Side-chain swaps in a nanobody against a bacterial acyltransferase

The surface covered by this nanobody was a largely helical patch where proline, leucine and aromatic side chains lay alongside positively charged arginine and lysine. It belonged to a 1-acyl-sn-glycerol-3-phosphate acyltransferase from Verrucomicrobiota. All structures and binding changes described here were computed, not measured in the laboratory.

Target sequence, possibly one domain of the protein: MRPWYAVARALVKVVLRLCFRLQGEGNERVPGGGLLLVSNHASYLDPLAVGSVVPREIYYLARRSLFRGPMAGLLTSVNTIPTAREHPEPAALRKILGLLTEGHGVLIFPEGTRSADGKLQSAEPGAGFLAAQAQVPILPVRVFGSFEALSRSSRFPRLAPIRVAVGSPYQPRPMRDGETKKEYYRSLAEEMMRRIGELR

Starting nanobody: QLQLQESGPGLVKPSETLSLTCTVSGGSVNTPLIYDGWIRQPPGKGLEWIGHILNNVITTYEPSLENRVTISVDTSKNQFSLKLSSVTAADTAVYYCARYDVKTDSYHRGQGTLVTVSS

Backbone model:
């Protein structure tokens, strides 16, 4: 773990513990090596909460529009990769696959966007595509309370408890005979959300 | 050697559908980890990205065009296509088909075809 990342992570963790009573569960189950972390998404706080609980350096994705001025340097310095949309554009996809192949962890949100009501949404097929191509363990993670703390519609954070539950890593299943690529990617993405939804 | 060749009518009437085809030679539309798509350049303006299809499965379109655009693949003819409905004069541009290969970090573009929207 790079020293600056460790410092930034420690600072964020302190803030989240003090302001949102951040709790983490199951972080001992986080493997090393190439790892695709998949989480529900209801708040800007979600990447911070997951990154604070996960005991390794991981990579994040964020909208390219956030990479302006000093924020661009800050985000880059803590392993944040700019993307144009919910789905990675070509350069971002190449970067993500390279990072996974090189033994790094990457956090994605299979829902593609933050939930408008705090409930779990359907997964986008792009998450399944990444799992199929990367062939690395998938780690389901569920964030509770972040919608109440800072929903996509809120302008200011509220002091509400946040909890991060880390599940067990699993491997994506192989493609079945007669299954189309479209069916396969959708199925992998649905499994991600099912395992996230099972976390308590 | 990979080559992309645009084809289709150069003149389209307002309110009709612009339809273009890109024929791929020296490669396959079924190649994994590829983006096949379309860009355009209106007269006197920069390049505008229309959309793409990743791995023949996942389509993404420019939000301002999303309701009018369809990108599809015909694997039997080794082609991918663009349909842009309800065209206006603002859709007059040079249209290019393009491919980005994620594995090789390589970009290929056709020579372009001018499509004029005029009554």
């Amino acid at each position: 773990m790079r020293p600056w990342y460790a410092v930034a992570r420690a600072l964020v963790k302190v803030v989240l513990r003090l302001c949102f009573r951040l709790q983490g569960e199951g972080n001992e189950r986080v493997p090393g090596g190439g790892l695709l972390l998949v989480s529900n998404h209801a708040s800007y706080l979600d990447p911070l909460a997951v990154g604070s609980v996960v005991p390794r350096e991981i990579y994040y994705l964020a909208r390219r529009s956030l990479f302006r001025g000093p924020m661009a340097g800050l985000l880059t310095s803590v392993n944040t990769i700019p993307t144009a949309r919910e789905h990675p554009e070509p350069a971002a996809l190449r970067k993500i696959l390279g990072l996974l192949t090189e033994g790094h962890g990457v956090l994605i949100f299979p829902e593609g966007t933050r939930s408008a009501d705090g409930k779990l949404q359907s997964a986008e097929p792009g998450a399944g595509f990444l799992a199929a191509q990367a062939q690395v363990p998938i780690l389901p993670v569920r964030v509770f309370g972040s919608f109440e703390a800072l929903s996509r519609s809120s302008r200011f954070p509220r002091l509400a408890p946040i909890r991060v539950a880390v599940g067990s890593p699993y491997q994506p299943r192989p493609m079945r005979d007669g299954e189309t690529k479209k069916e396969y990617y959708r199925s992998l993405a649905e499994e991600m959300m099912r395992r996230i939804g099972e976390l308590r | 050697q990979l080559q992309l060749q645009e084809s289709g009518p150069g003149l389209v009437k307002p309110s009709e559908t612009l339809s273009l085809t890109c024929t791929v030679s020296g490669g396959s539309v079924n190649t994994p980890l590829i983006y096949d798509g379309w860009i355009r350049q209106p007269p006197g303006k920069g390049l505008e990205w229309i959309g793409h299809i990743l791995n023949n499965v996942i389509t993404t379109y420019e939000p301002s065009l999303e309701n009018r655009v369809t990108i599809s693949v015909d694997t039997s003819k080794n082609q991918f296509s663009l349909k842009l409905s309800s065209v206006t004069a603002a859709d007059t541009a040079v249209y290019y088909c393009a491919r980005y290969d994620v594995k090789t970090d390589s970009y290929h573009r056709g020579q372009g075809t001018l499509v004029t929207v005029s009554s």

Residues are numbered sequentially along each chain, not by an antibody scheme. Each variant was made from, and compared with, the best design so far, called the reference. The swaps fell in the three binding loops, CDR1, CDR2 and CDR3.

The first variant, N55Y/D105Q, sent predicted binding sharply downward. In the starting design, Asn55 in CDR2 lay against the target's Phe129 and hydrogen bonded with its Lys181 and Tyr185, while Asp105 in CDR3 touched target Arg94. The variant could not be placed reliably on the target. A bulky tyrosine may have crowded the site, though losing a negative charge near arginine could also have mattered.

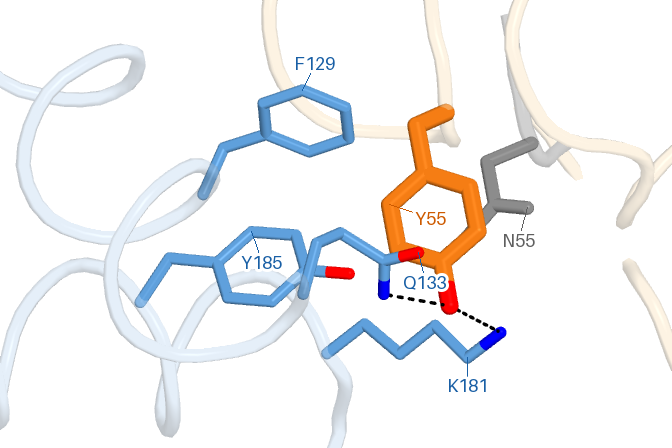
N55Y, with the old side chain in gray, the new one in orange, and target Phe129, Gln133, Lys181 and Tyr185 in blue. Throughout, dashed lines are the polar contacts of just the one model drawn; the text goes by what most predictions agree on, which may be fewer bonds.

Between the reference and V57I/V102I, the better predicted binder was the reference. Its Val57 in CDR2 rested against target Lys181, Lys182 and Tyr185, and its Val102 in CDR3 met target Arg94 through packing and a backbone hydrogen bond. Each swap added just one carbon, so one site may have been a close fit, but the variant gave no dependable structure to check.

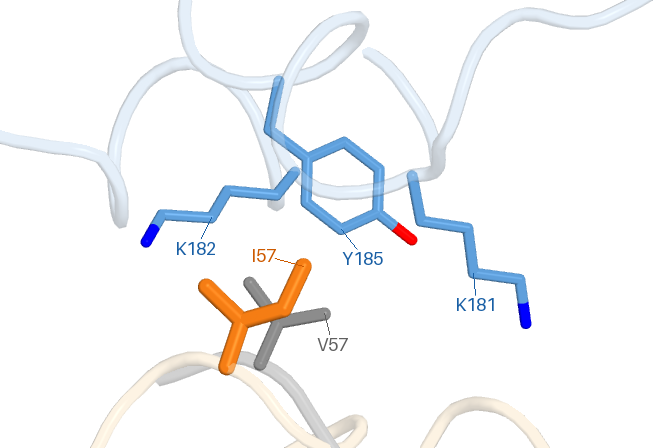
V57I beside target Lys181, Lys182 and Tyr185.

For L33Q/K103E, binding was expected to be far weaker than the reference's. Leu33 in CDR1 had contacted target Leu97, Phe129 and Gln133, and Lys103 in CDR3 had made a backbone hydrogen bond to target Arg94. The new arrangement was uncertain. Polar glutamine plausibly suited the greasy patch less well, but its effect could not be separated from the charge reversal.

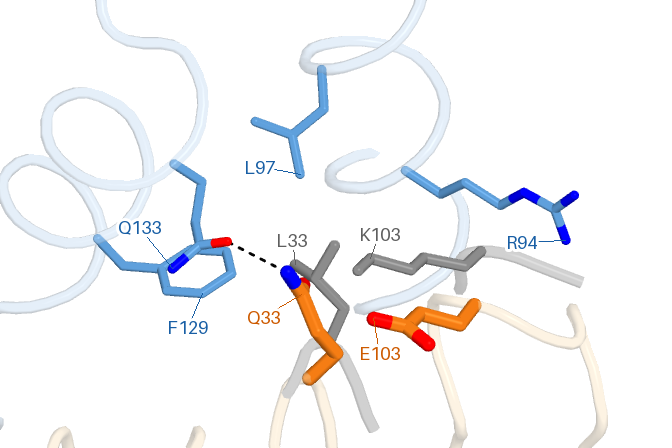
L33Q/K103E with target Arg94, Leu97, Phe129 and Gln133.

N55E/V102F left predicted binding about level, and the reference stayed. Glu55 formed a salt bridge with target Lys181 and kept the hydrogen bond to Tyr185, but gave up the Phe129 contact and the backbone bond to Lys181. Phe102 still held target Arg94 and also reached Leu93 and Leu97. Elsewhere, the binder's Ile58 gained target Pro125, while its Leu33 left Leu97, its Leu54 left Leu93, and its Tyr35 lost a hydrogen bond to Pro88. The gains and losses may have cancelled.

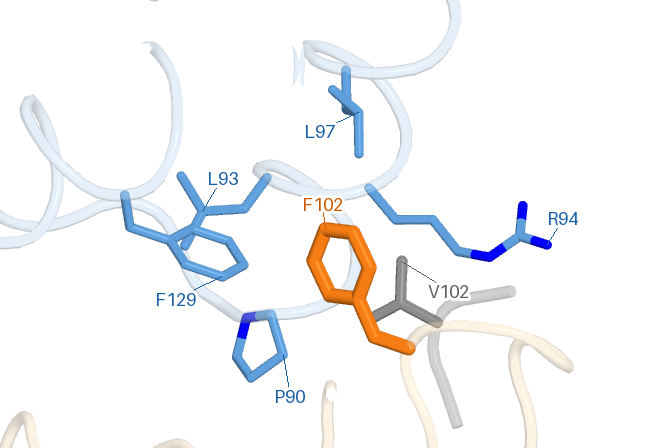
V102F among target Pro90, Leu93, Arg94, Leu97 and Phe129.

Of the reference and L54I/D105E, the reference was predicted to bind better. Leu54 in CDR2 had nestled against target Leu93 and Phe129, and Asp105 against target Arg94. No trustworthy placement emerged for the variant. Both swaps preserved chemical character, which suggested a problem of shape: isoleucine branches closer to the backbone than leucine, and glutamate reaches farther than aspartate.

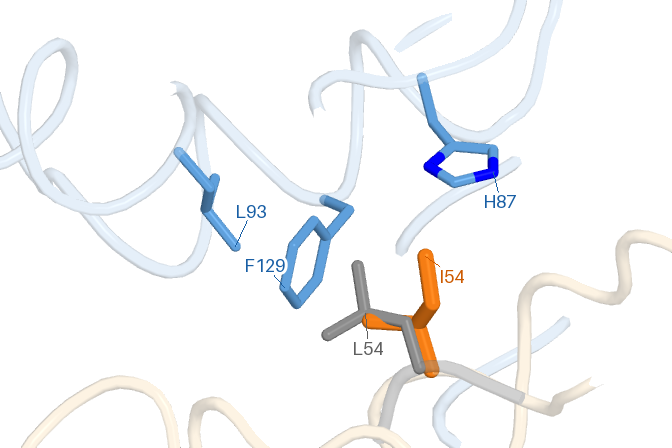
L54I near target His87, Leu93 and Phe129.

Y35W/N56S was expected to bind much more weakly than the reference. Tyr35 in CDR1 had lain against target Pro90 and Leu93 and hydrogen bonded to the backbone of Pro88, whereas Asn56 in CDR2 only grazed target Lys181. Tryptophan is larger and lacks tyrosine's hydroxyl, making it the likelier cause, although the variant's contacts remained unresolved.

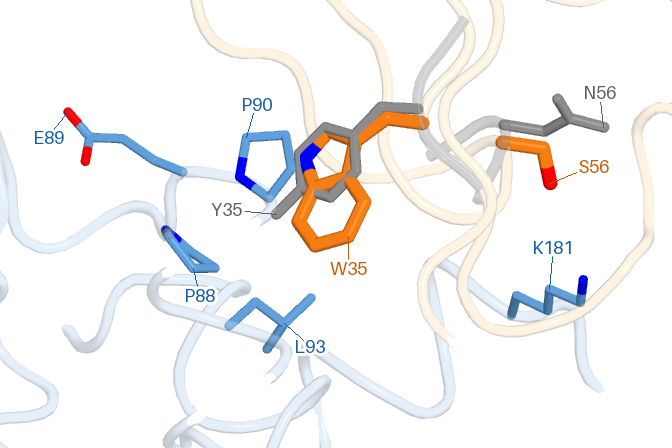
Y35W/N56S with target Pro88, Pro90, Leu93 and Lys181.

With T31G/N55D, predicted binding moved upward, and this variant became the reference. Position 31 in CDR1 had no consistent target contact before or after. Asp55 kept the contact with target Phe129 and the hydrogen bond to Tyr185, and now packed against Lys181 and formed a salt bridge with it. Aspartate seemed to supply a complementary charge while staying compact enough to remain against Phe129, which glutamate had not. An indirect contribution from the flexible Gly31 remained possible.

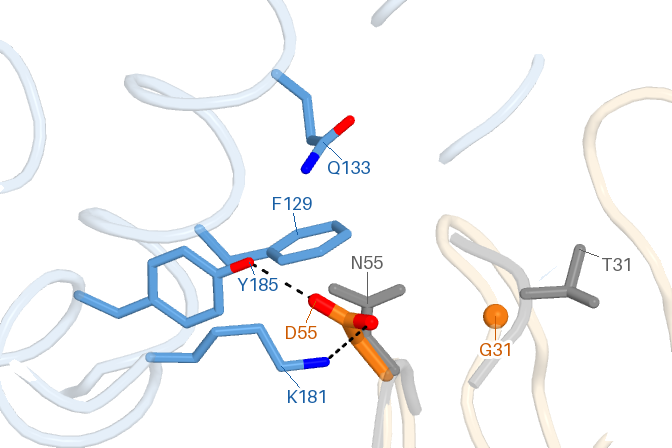
T31G/N55D with target Phe129, Gln133, Lys181 and Tyr185.

Between V57N/I58Y and the new reference, the prediction favored the reference by a wide margin. Val57 had contacted target Lys181, Lys182 and Tyr185, and its CDR2 neighbor Ile58 had covered target Pro125, Gly126 and Phe129. The variant found no convincing placement. Lysine stems are nonpolar and may have suited valine better than asparagine, and tyrosine may have been too large at 58.

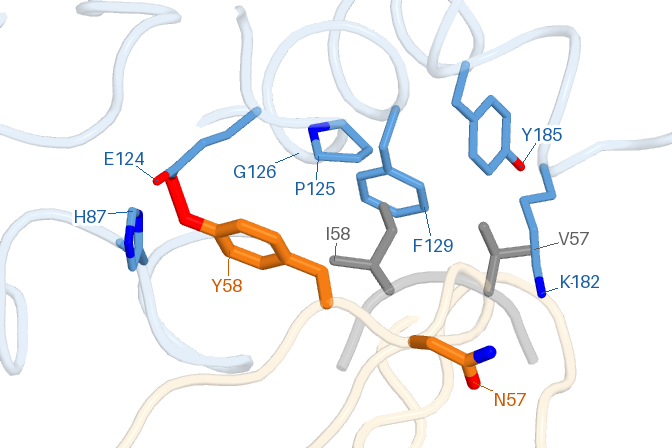
V57N/I58Y with target Pro125, Gly126, Phe129, Lys182 and Tyr185.

For Y35A/D105W, expected binding was far below the reference's. Alanine removed the ring and hydroxyl that had engaged target Pro88, Pro90 and Leu93, while tryptophan put bulk where Asp105 had met target Arg94. Either a cavity or a clash could have been responsible, and the modelled complex was too uncertain to tell.

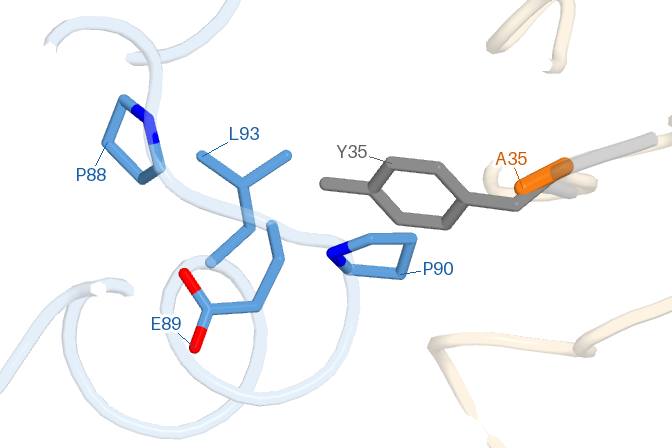
Y35A beside target Pro88, Glu89, Pro90 and Leu93.

Y35K/D105E drove predicted binding steeply downward. A flexible, charged lysine was probably a poor substitute for a flat ring against target Pro90 and Leu93, though no reliable structure showed this. Glu105, at the position facing target Arg94, had also appeared in an earlier losing variant and could have shared the blame.

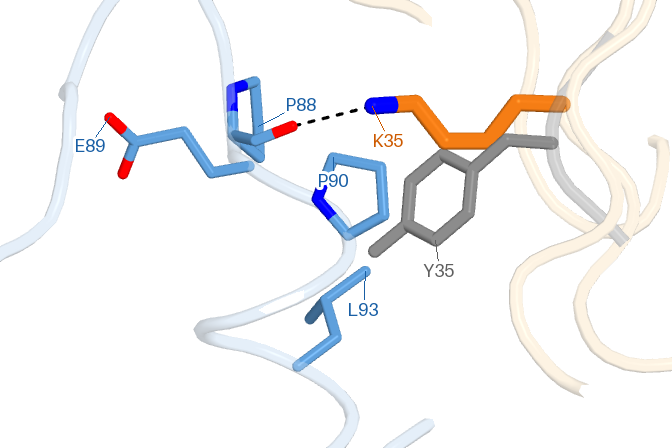
Y35K beside target Pro88, Glu89, Pro90 and Leu93.

Of the reference and I58L/D105G, the better predicted binder was the variant, and both swaps were carried forward. Leu58 retained target Phe129 and exchanged Pro125 and Gly126 for Tyr185, while Gly105 hardly reached target Arg94. The binder's Thr60, Tyr100 and Val102 picked up target His87, Ala91 and Leu93, respectively, and its Val57 lost Lys182. Leucine may have fitted the aromatic pair better, or removing the side chain at 105 may have let CDR3 settle closer.

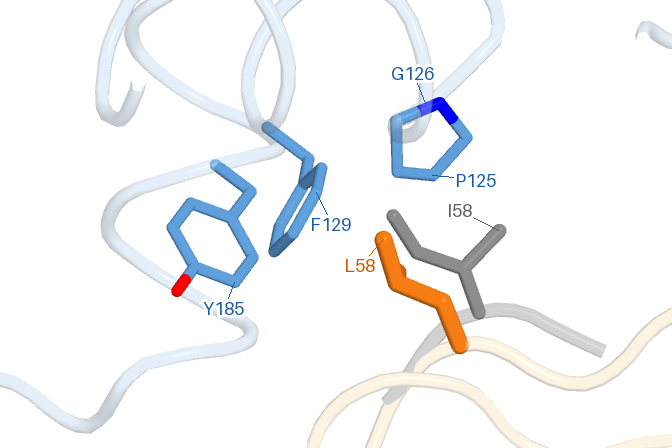
I58L with target Pro125, Gly126, Phe129 and Tyr185.

V57G/L58I was expected to bind far more weakly than this reference. Glycine removed the side chain that had touched target Lys181 and Tyr185, and isoleucine replaced the leucine lying against target Phe129 and Tyr185. The variant's position on the target was unclear. Because earlier references had accommodated Ile58, the loss of Val57 seemed the more disruptive change.

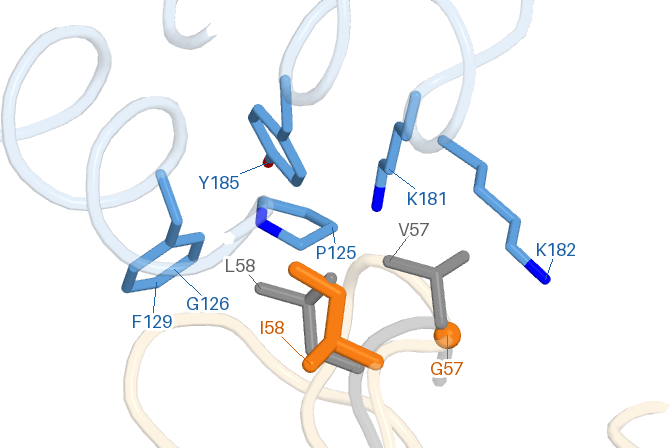
V57G/L58I laid onto the earlier design's pose, with target Pro125, Phe129, Lys181 and Tyr185.

With H52I/K103E, predicted binding fell a long way. His52 in CDR2 had touched target Pro90, whereas Ile52 made no lasting contact. Glu103 lost the backbone hydrogen bond to target Arg94 and only brushed that residue, so an opposite charge nearby did not guarantee a salt bridge. The binder's Tyr100 also lost target Ala91, and added packing between its Asp55 and target Tyr185 apparently did not compensate.

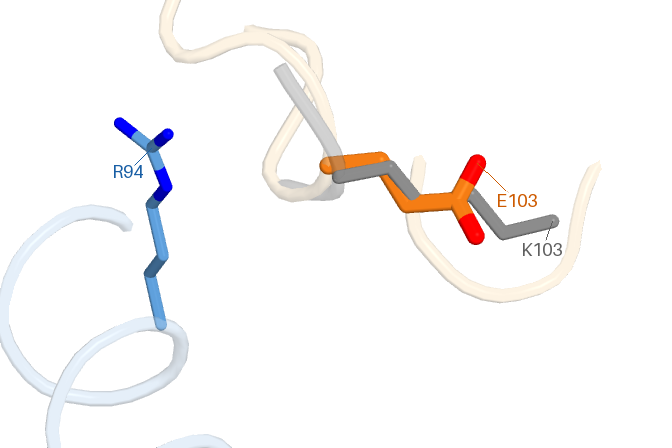
K103E beside target Arg94.

Between the reference and G31T/V102L, the variant was predicted to bind better, and it became the reference. The restored Thr31 still had no stable target contact. Leu102 kept target Leu93 and Arg94, including the backbone hydrogen bond, and extended to Phe129. Target Arg94 also gained packing from the binder's Tyr100 and a backbone hydrogen bond with its Thr104, while binder Val57 regained target Lys182. Leucine plausibly helped by bridging the nonpolar faces of two helices, although it was never tested alone.

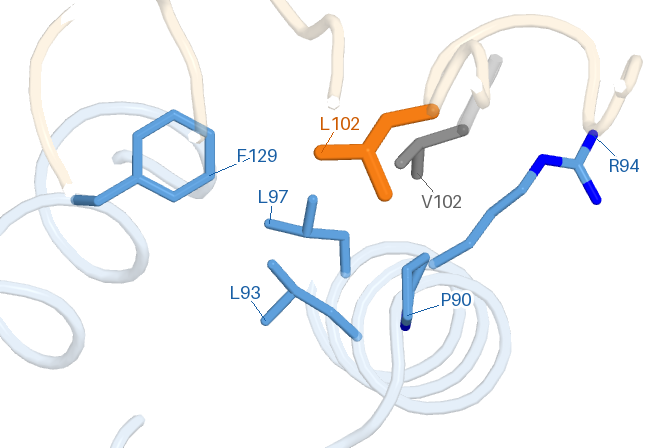
V102L among target Pro90, Leu93, Arg94, Leu97 and Phe129.

For Y35L/H52V, binding was expected to be weaker than the reference's, and neither swap was kept. Leu35 held target Pro90 but lost Leu93, and Val52 touched target Pro88 instead of Pro90. The binder's Trp49 and Thr60 also met Pro88 and its Leu102 met Pro90, but its Leu58 left Phe129 and its Thr60 left His87. The smaller side chains may have shifted the nanobody toward the prolines at the expense of packing elsewhere.

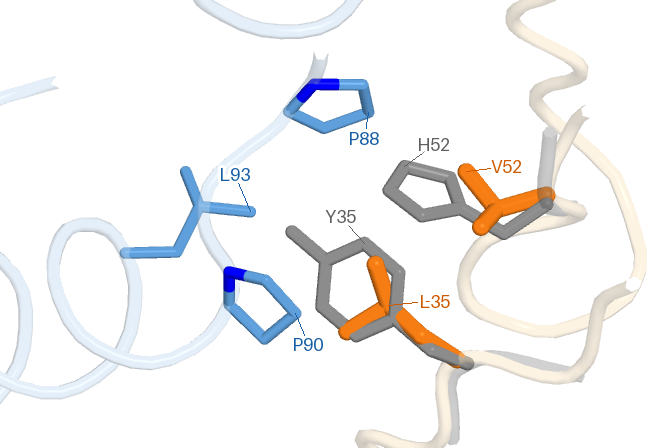
Y35L/H52V with target Pro88, Pro90 and Leu93.

The best design overall carried N55D/I58L/V102L/D105G relative to the start. It was predicted to bind far better than the starting nanobody, and its interface was modelled with confidence.

Final nanobody: QLQLQESGPGLVKPSETLSLTCTVSGGSVNTPLIYDGWIRQPPGKGLEWIGHILDNVLTTYEPSLENRVTISVDTSKNQFSLKLSSVTAADTAVYYCARYDLKTGSYHRGQGTLVTVSS

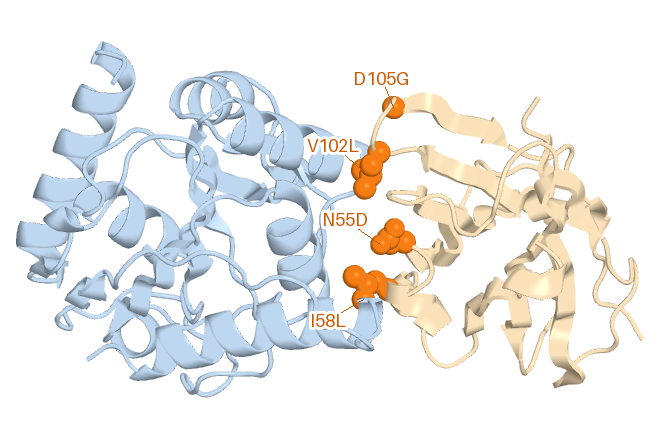
The whole final complex, with the target in pale blue, the binder in pale orange, and side chains that differ from the start as orange spheres.

The predictions favored a binder that surrounded target Phe129 with nonpolar side chains, here leucines at 33, 54, 58 and 102. They favored a short acid at 55 to pair with target Lys181 and hydrogen bond to Tyr185, with valine beside it at 57. The rings of binder Tyr35, His52 and Tyr100 covered target Pro90, while backbone hydrogen bonds from binder residues 102 to 104 held target Arg94, with glycine following at 105.

Since the swaps came in pairs, the warnings for single positions remained inferences. The predictions disfavored variants that replaced Tyr35, His52 or Val57, made position 33 polar, put isoleucine at 54 or 102, placed tyrosine at 55 or 58, or approached target Arg94 with glutamate at 103 or a side chain larger than aspartate at 105.